Sequence variants of a minibinder against a PhnB-like domain-containing protein

The target was a PhnB-like domain-containing protein, modelled with this sequence: MGKLTPYLSTEDARSQAAFYVEALGGEILSVMTHEQLMGAQHQYKDKVMHLSMVVAGGNAIFMSDSFEPFTRGPGLSLSIAYNTEDEATEAFAKLAVGGHVKYPIAQQPFGMFFGELVDQYGVTWMITAEPVVG

The starting binder had this sequence: LIEYIKYDLAIVNMGIEFLESELRKAEAMKHKSKRVRRRIRRIKRALRTIRRIKQRLEAKLRAAEAA

Here is the predicted structure of the unmutated complex.
């Protein structure tokens, strides 16, 4: 039995994690730098080697700071299904701050309450609401 | 949550083991230059910090296990 966890490279893991706590709820579990874990003394010693957090009711995201700038590609998305349309709409709006909306969140013709956005850190999110159980 | 705290503790324990090994090597040197003595002080500071991180994670683990 294994566990899958998104591991994001980022230019600023601390800021990105704080943003996700604000947008999705949850907490940062740990932040460890290269100096703290390996005793590093080079110019990148204060960069985050490992950040661990939980969001949206206990889902983990891990992050590390890249040493160099990078452009995030469009081929990976993270998806969250909320229990209610109100929760989904609130999270969508918060995640979209500083980013851009690809598909506004709404009841879609294909039968799903759905929206898609790219956040200010270049992460693509698909946000849905659970179907009503009838 | 418990499994993620345990994952972080494994990383912390690996870091402590590495730093303790580096400290033993530096302290075992016959002649300790200014550079070696500075390295020893830096390793000791890093160990104090990472041990505090460990204590916080252990407290989080106990709280999560009690819930």
């Amino acid at each position: 039995m294994g566990k899958l966890t998104p591991y994001l490279s980022t230019e600023d893991a601390r800021s990105q994690a704080a943003f996700y706590v604000e947008a999705l709820g949850g907490e940062i579990l740990s932040v460890m730098t290269h100096e703290q874990l390996m005793g590093a003394q080079h110019q990148y010693k204060d960069k985050v080697m490992h950040l661990s957090m939980v969001v949206a009711g206990g889902n983990a995201i891990f992050m590390s700071d890249s040493f160099e700038p990078f452009t995030r590609g469009p081929g990976l998305s993270l998806s969250i299904a909320y229990n209610t349309e109100d929760e989904a709409t609130e999270a969508f709006a918060k995640l979209a701050v500083g980013g851009h909306v690809k598909y506004p969140i709404a009841q879609q013709p294909f039968g799903m309450f759905f929206g898609e956005l790219v956040d200010q850190y270049g992460v693509t999110w698909m946000i849905t609401a659970e179907p009503v159980v009838g | 949550l418990i499994e993620y705290i345990k994952y972080d503790l494994a990383i912390v324990n690996m870091g402590i083991e590495f730093l303790e090994s580096e400290l033993r090597k530096a302290e075992a040197m016959k002649h300790k230059s200014k550079r070696v003595r500075r390295r020893i002080r830096r390793i000791k500071r890093a160990l104090r910090t990472i041990r505090r991180i460990k204590q916080r994670l252990e407290a989080k683990l106990r709280a999560a296990e009690a819930a």

All structures were computed rather than measured, as was every judgement of whether a mutation strengthened, weakened or preserved binding.

With T to S at position 49 in place, the binder was predicted to outperform the starting design. The threonine, in the binder's second helix, had rested against target Q36, whereas serine formed a hydrogen bond with it. Binder L57 also came into contact with target S30. Both side chains carry a hydroxyl, and dropping the methyl group may have let it turn toward the glutamine amide. S49 was carried forward.

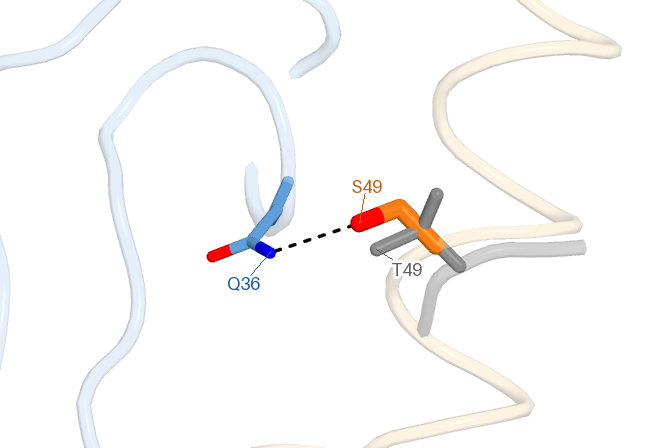
T to S at binder position 49, with the old side chain in gray, the new one in orange and target Q36 in blue. Dashes in these pictures mark polar contacts in a single prediction; the text goes by what most predictions agree on, which may be fewer bonds.

Changing L to F at position 19 likely disfavored complex formation relative to the best design so far. Leucine, in the first helix, had leaned on target M38. Phenylalanine spread across target Q36, L37, M38 and G39, while binder L57 lost its contact with target S30. The ring may have been accommodated only by shifting the binder at a cost elsewhere. L19 was kept.

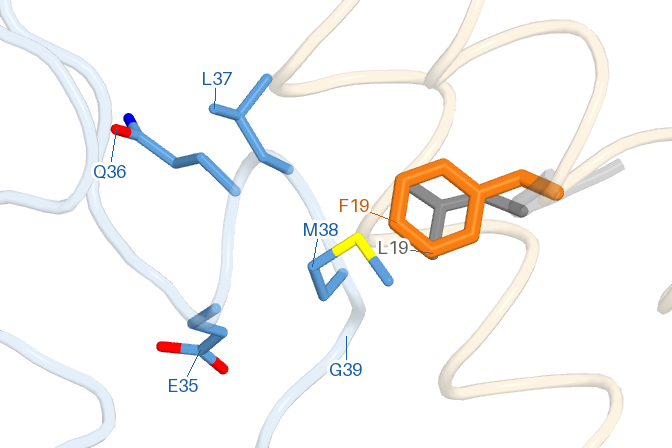
L to F at binder position 19, beside target residues E35 through G39.

The next design combined I to V at position 5 with R to V at position 45, and was predicted to bind about as tightly as the best design so far. I5, in the first helix, had only grazed target L29, and valine made no lasting contact. Position 45, in the second helix, did not engage the target with either residue. Binder R56 gained a hydrogen bond to the backbone of target L29, while binder L57 drew away from target S30. Both mutated positions seemed peripheral, and neither mutation was adopted.

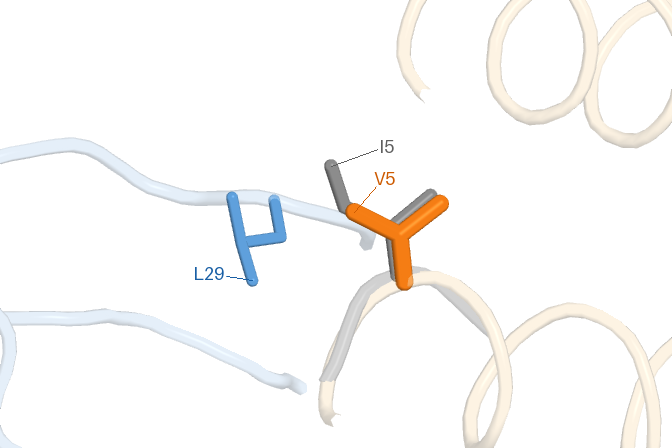
I to V at binder position 5, with target L29.

With A to N at position 46 and K to Y at position 60, the binder was predicted to underperform the best design so far. Both sites lay in the second helix. A46 had brushed target E35 and Q36, and asparagine settled against E35. Tyrosine lay against target E27 and L29, but replaced the lysine's salt bridge to E27 with a hydrogen bond. Binder D8 and I53 also lost packing against target M32, as did binder L19 against target M38. Losing the charge pair was a plausible cost, though the two mutations could not be separated. Both were dropped.

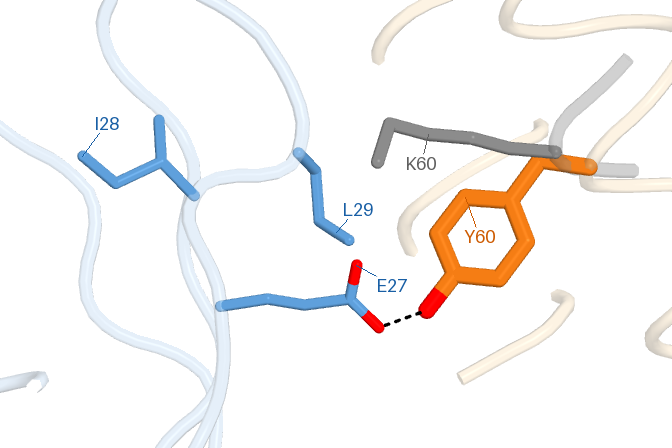
K to Y at binder position 60, with target E27, I28 and L29.

Together, L to M at position 1 and Y to A at position 4 were predicted to favor complex formation over the best design so far. Methionine, in the loop at the binder's N terminus, covered target L29 and V54 as leucine had. In the first helix, Y4 had lain on target V54 and A60, whereas alanine met target F62. Binder L19 gained contact with target L37, and binder I11 lost contact with target M32. A small side chain may have let the helix sit more snugly on these hydrophobic strands, but the credit belonged to the pair. Both mutations were carried forward.

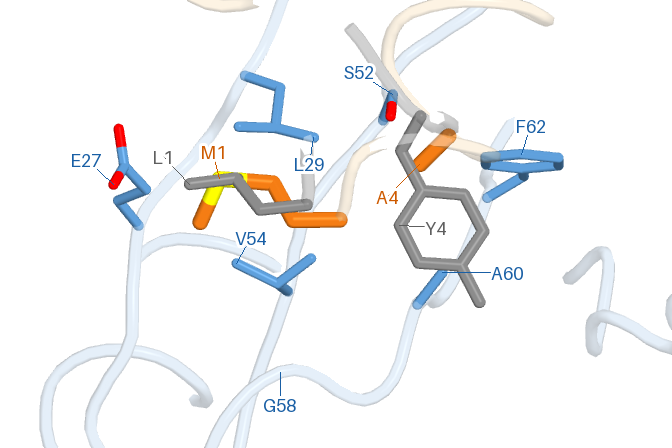
Y to A at binder position 4 and L to M at position 1, with target residues including L29, V54, A60 and F62.

V to A at position 12 was evaluated next, and gave a tighter predicted binder than the best design so far. Valine, in the first helix, had pressed against target M32, while alanine only skimmed M32 and L37. The neighboring binder residue I11 regained its packing on M32, and binder D8 lost its own. Removing a branched side chain may have made room for I11, and alanine also generally suits a helix better than valine. A12 joined M1, A4 and S49 in the best design so far.

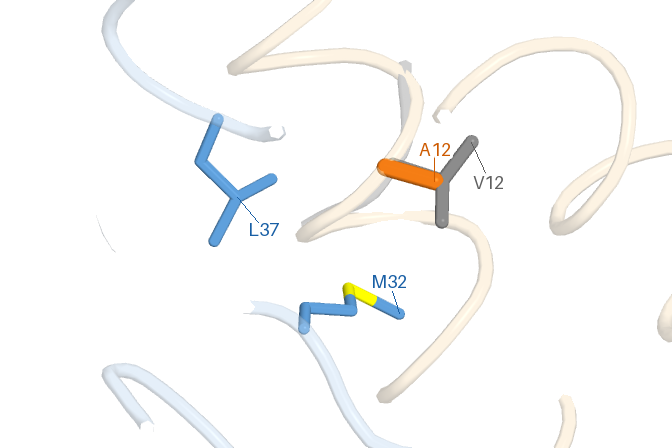
V to A at binder position 12, with target M32 and L37.

With A to G at position 10, the binder matched the best design so far in predicted binding. Neither residue at this first-helix position held any contact with the target, and the rest of the interface was unchanged. Glycine usually makes a helix less stable, but no penalty was evident here. A10 was retained.

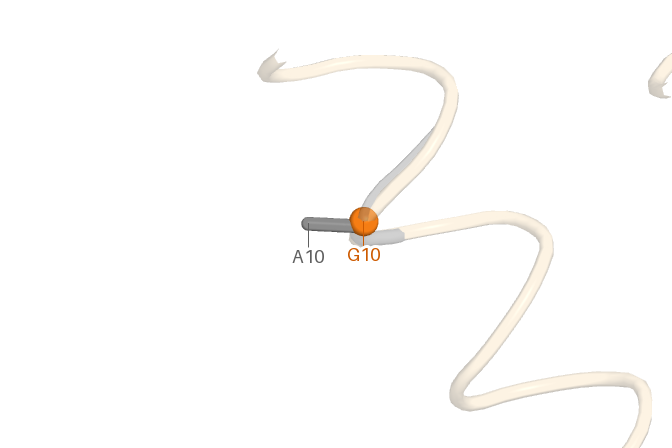
A to G at binder position 10, with no target residue near enough to be drawn.

D to A at position 8, combined with I to A at position 50, was predicted to disfavor complex formation strongly compared with the best design so far. D8, in the first helix, had hydrogen-bonded to target S30, H50 and S52. Binder I50, in the second helix, had sat against target M32 and L37. The variant could not be placed reliably on the target, so its contacts were unknown. It removed polar and hydrophobic interactions at once, and this design alone could not apportion the loss. Neither mutation was kept.

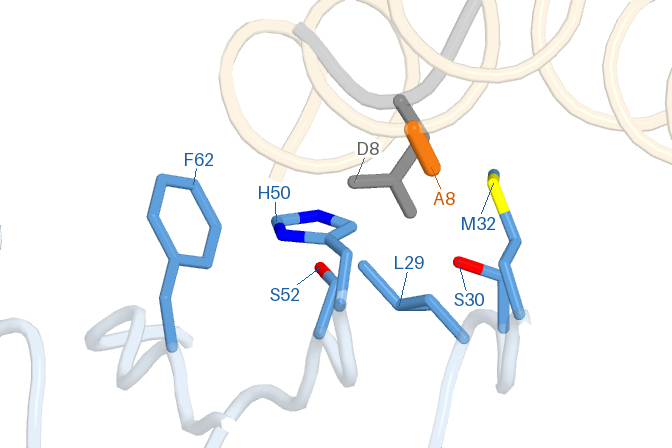
D to A at binder position 8, with the variant laid onto the earlier design's pose near target S30, H50 and S52.

The next mutation was A to S at position 46, and the resulting binder was expected to be about as tight as the best design so far. Alanine had been at the edge of contact with target E35, Q36 and G39, and serine added a hydrogen bond to the E35 backbone. Such a bond may do little more than replace one with water. The result also showed that a small polar residue was tolerated here. A46 stayed.

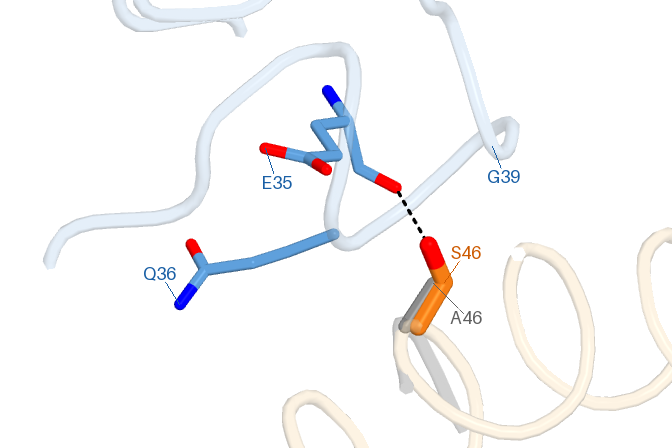
A to S at binder position 46, with target E35, Q36 and G39.

With G to I at position 15, predicted binding fell far below that of the best design so far. Glycine, in the first helix, had lightly touched target L37. Isoleucine packed against that leucine, but binder I11 and L19 both lost it, and binder F18 lost target M38. New contacts from binder L57 to target S30 and from binder K60 to target L29 did not compensate. The absence of a side chain probably left a hollow that let the target helix approach the surrounding residues. G15 was kept.

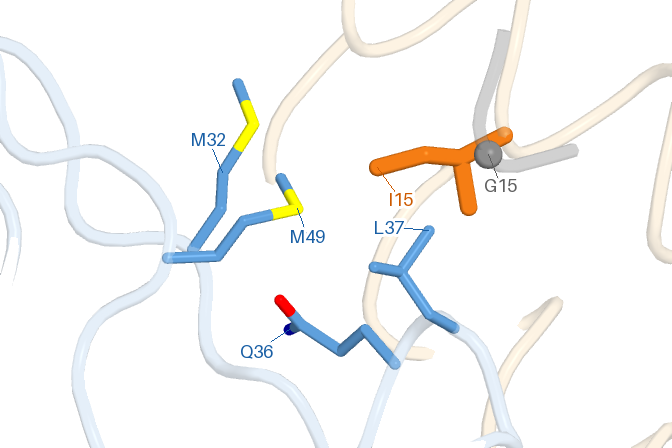
G to I at binder position 15, with target M32, Q36, L37 and M49.

A to P at position 4 likely disfavored complex formation by a large margin against the best design so far. Alanine had touched target F62, but proline held no stable contact, and binder M1 came away from target L29. Proline restricts the backbone and lacks an amide hydrogen, so it may have reshaped the start of the first helix and displaced the N terminus. The mutation was discarded.

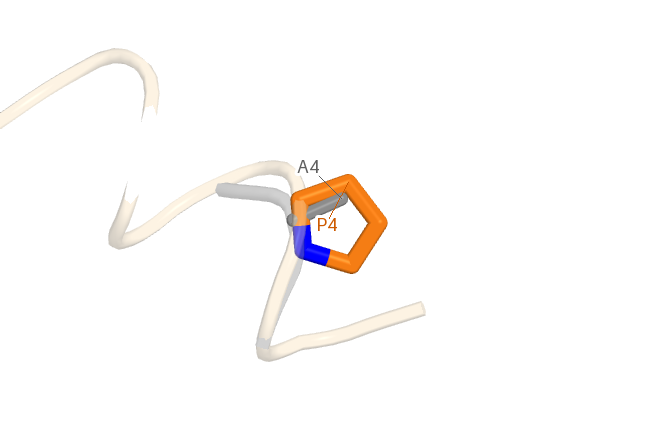
A to P at binder position 4, with the old binder laid onto the new pose and no target residue near enough to be drawn.

A design pairing F to M at position 18 with K to N at position 60 was modelled as a looser binder than the best design so far. Methionine, in the first helix, preserved the phenylalanine's contact with target M38. The short, neutral asparagine lost the salt bridge to target E27 and found no other partner. This agreed with the earlier design that replaced K60, although in both cases a second mutation could have contributed. Neither change was adopted.

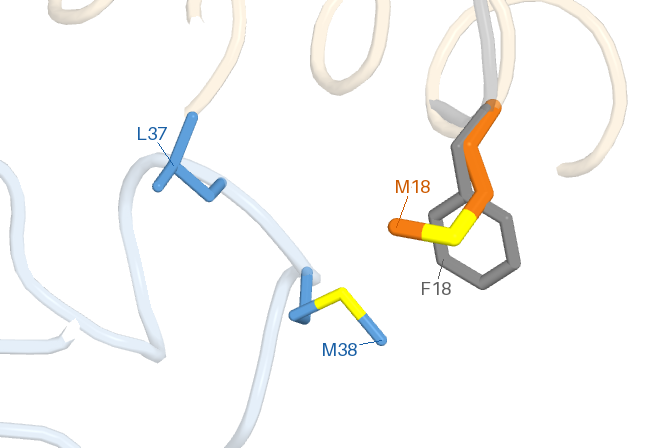
F to M at binder position 18, with target L37 and M38.

With F to V at position 18, the binder was predicted to be on a par with the best design so far. Valine still reached target M38. Binder L19 lost its contacts with target L37 and M38, while binder R39 gained a hydrogen bond to the backbone of target G39. An aromatic ring therefore seemed unnecessary at position 18, which pointed toward K60 as the cause of the preceding loss without proving it. F18 remained.

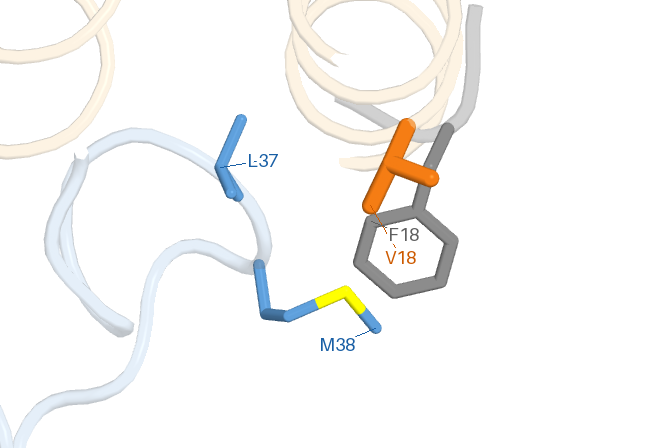
F to V at binder position 18, with target L37 and M38.

A to W at position 4 likely made complex formation less favorable than for the best design so far. Where alanine had met only target F62, tryptophan also reached target K3, V54 and A60, and binder E3 gained a salt bridge to K3. These added contacts did not explain the decline. The bulky ring may have kept the helix from seating well, a reading consistent with the earlier gain when tyrosine was removed alongside the change at position 1. A4 was kept.

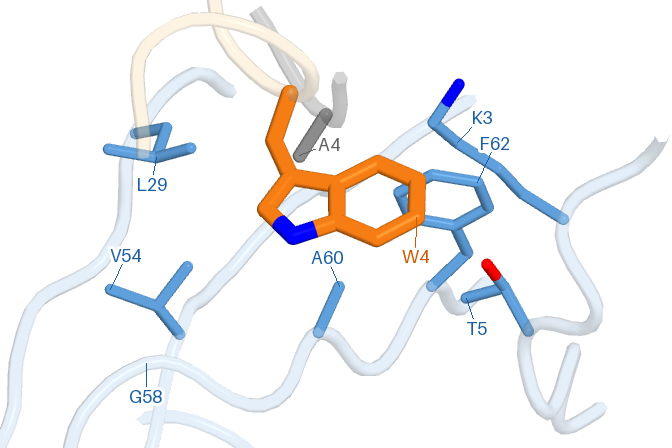
A to W at binder position 4, with target residues including K3, V54, A60 and F62.

D to A at position 8 was then evaluated alone, and gave a far looser predicted binder than the best design so far. Alanine could not supply the aspartate's hydrogen bonds to target S30, H50 and S52, and no dependable bound arrangement emerged. A carboxylate suits this cluster of hydroxyl and imidazole groups, and it probably fixed the helix in position on the target's strands. This mutation was enough to cause a large loss without any change at binder I50, whose own contribution remained unresolved. D8 was retained.

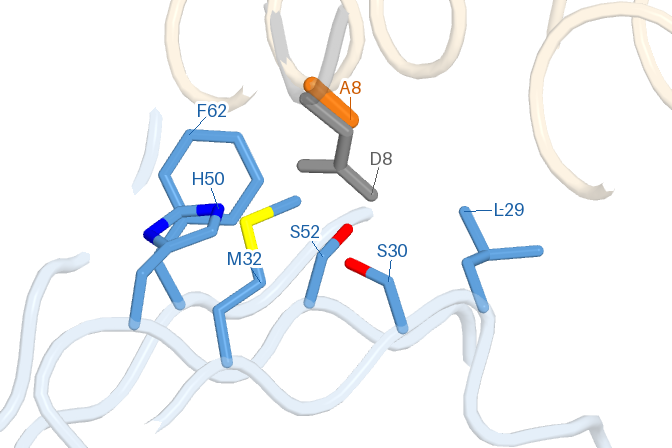
D to A at binder position 8, with the variant superimposed on the earlier design's pose beside target S30, H50 and S52.

With E to R at position 3 and L to K at position 57, the binder was predicted to fall far short of the best design so far. E3, in the first helix, had lain against target K3, and L57, in the second, had made only glancing contact with target L29, S30 and M32. The variant's position on the target was too uncertain to interpret. Arginine could have been repelled by K3, and lysine would have brought a charge to a largely nonpolar patch, so either might have done harm. Both were dropped.

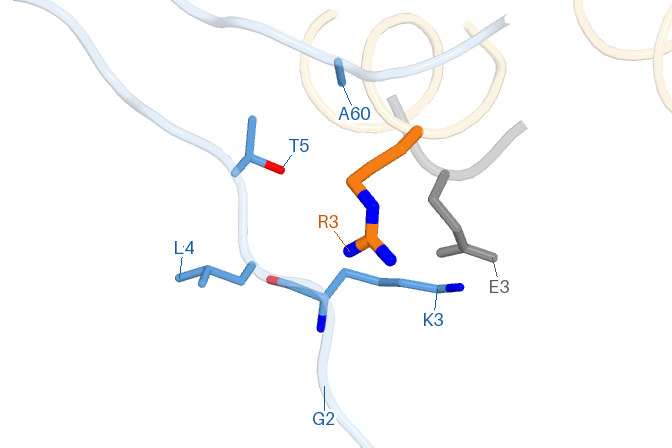
E to R at binder position 3, with the variant laid onto the earlier design's pose near target residues including K3, T5 and A60.

L to Q at position 57 was predicted to disfavor complex formation heavily relative to the best design so far. Although leucine had only skirted target L29, S30 and M32, the glutamine variant yielded no trustworthy placement. Such light contacts did not account for so large a loss. Leucine may have helped hold the binder's helices together or shielded the interface from water, roles that neither glutamine nor lysine would fill well. L57 was kept.

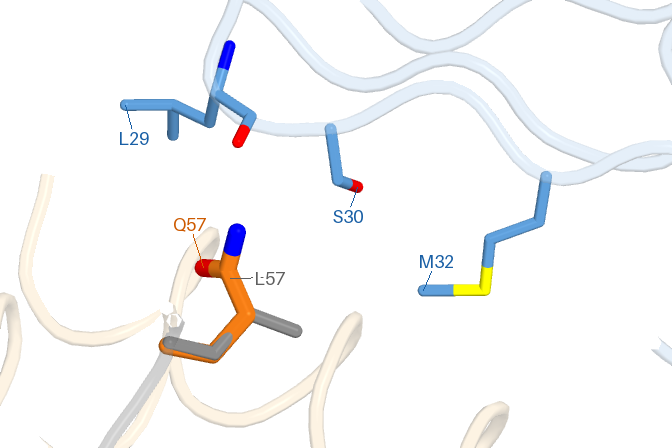
L to Q at binder position 57, with the variant laid onto the earlier design's pose near target L29, S30 and M32.

The best design overall carried L to M at position 1, Y to A at position 4, V to A at position 12 and T to S at position 49. It was predicted to bind far better than the starting design, and its interface was modelled with confidence. Its sequence was: MIEAIKYDLAIANMGIEFLESELRKAEAMKHKSKRVRRRIRRIKRALRSIRRIKQRLEAKLRAAEAA

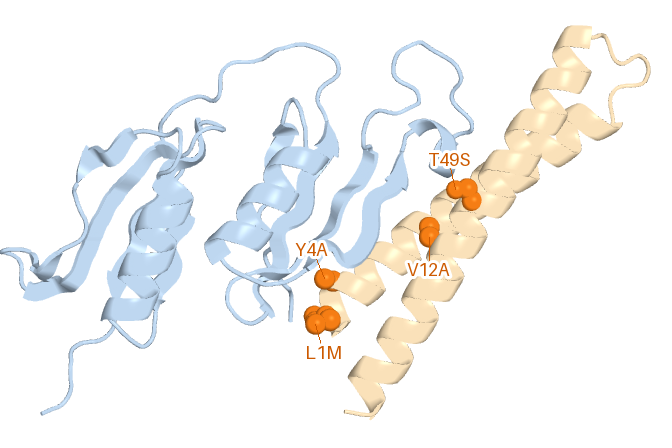
The whole final complex, with the target in pale blue, the binder in pale orange and the side chains that differ from the start as orange spheres.

Against this target, the predictions favored a polar anchor surrounded by hydrophobic packing. The anchor was binder D8, hydrogen-bonded to target S30, H50 and S52. Around it, binder M1 covered target L29 and V54, binder Y7 lay on target H50 and F62, and binder I11, I50 and I53 gathered around target M32. Binder I11, L19 and I50 met target L37, while binder F18 and L19 met target M38. Of these, Y7, I11 and I53 were never mutated, so their roles rested on the models alone. Further polar contacts ran from binder S49 to target Q36, from binder R42 to target Q41 and from binder K60 to target E27. Serine was preferred to threonine at 49, and a positive charge at 60 looked worth keeping, although it was never tested in isolation.

The predictions also favored small residues where the first helix approached the target, with alanine at 4 and 12 and glycine at 15, and they favored leucine at 19 and 57. Valine at 18, glycine at 10, serine at 46 and the paired valines at 5 and 45 were tolerated without benefit. The changes most strongly disfavored were removing the carboxylate at 8, filling the space at 15, putting proline at 4 and making 57 polar. Large aromatic residues at 4 and 19 were also disfavored, even though they touched more of the target.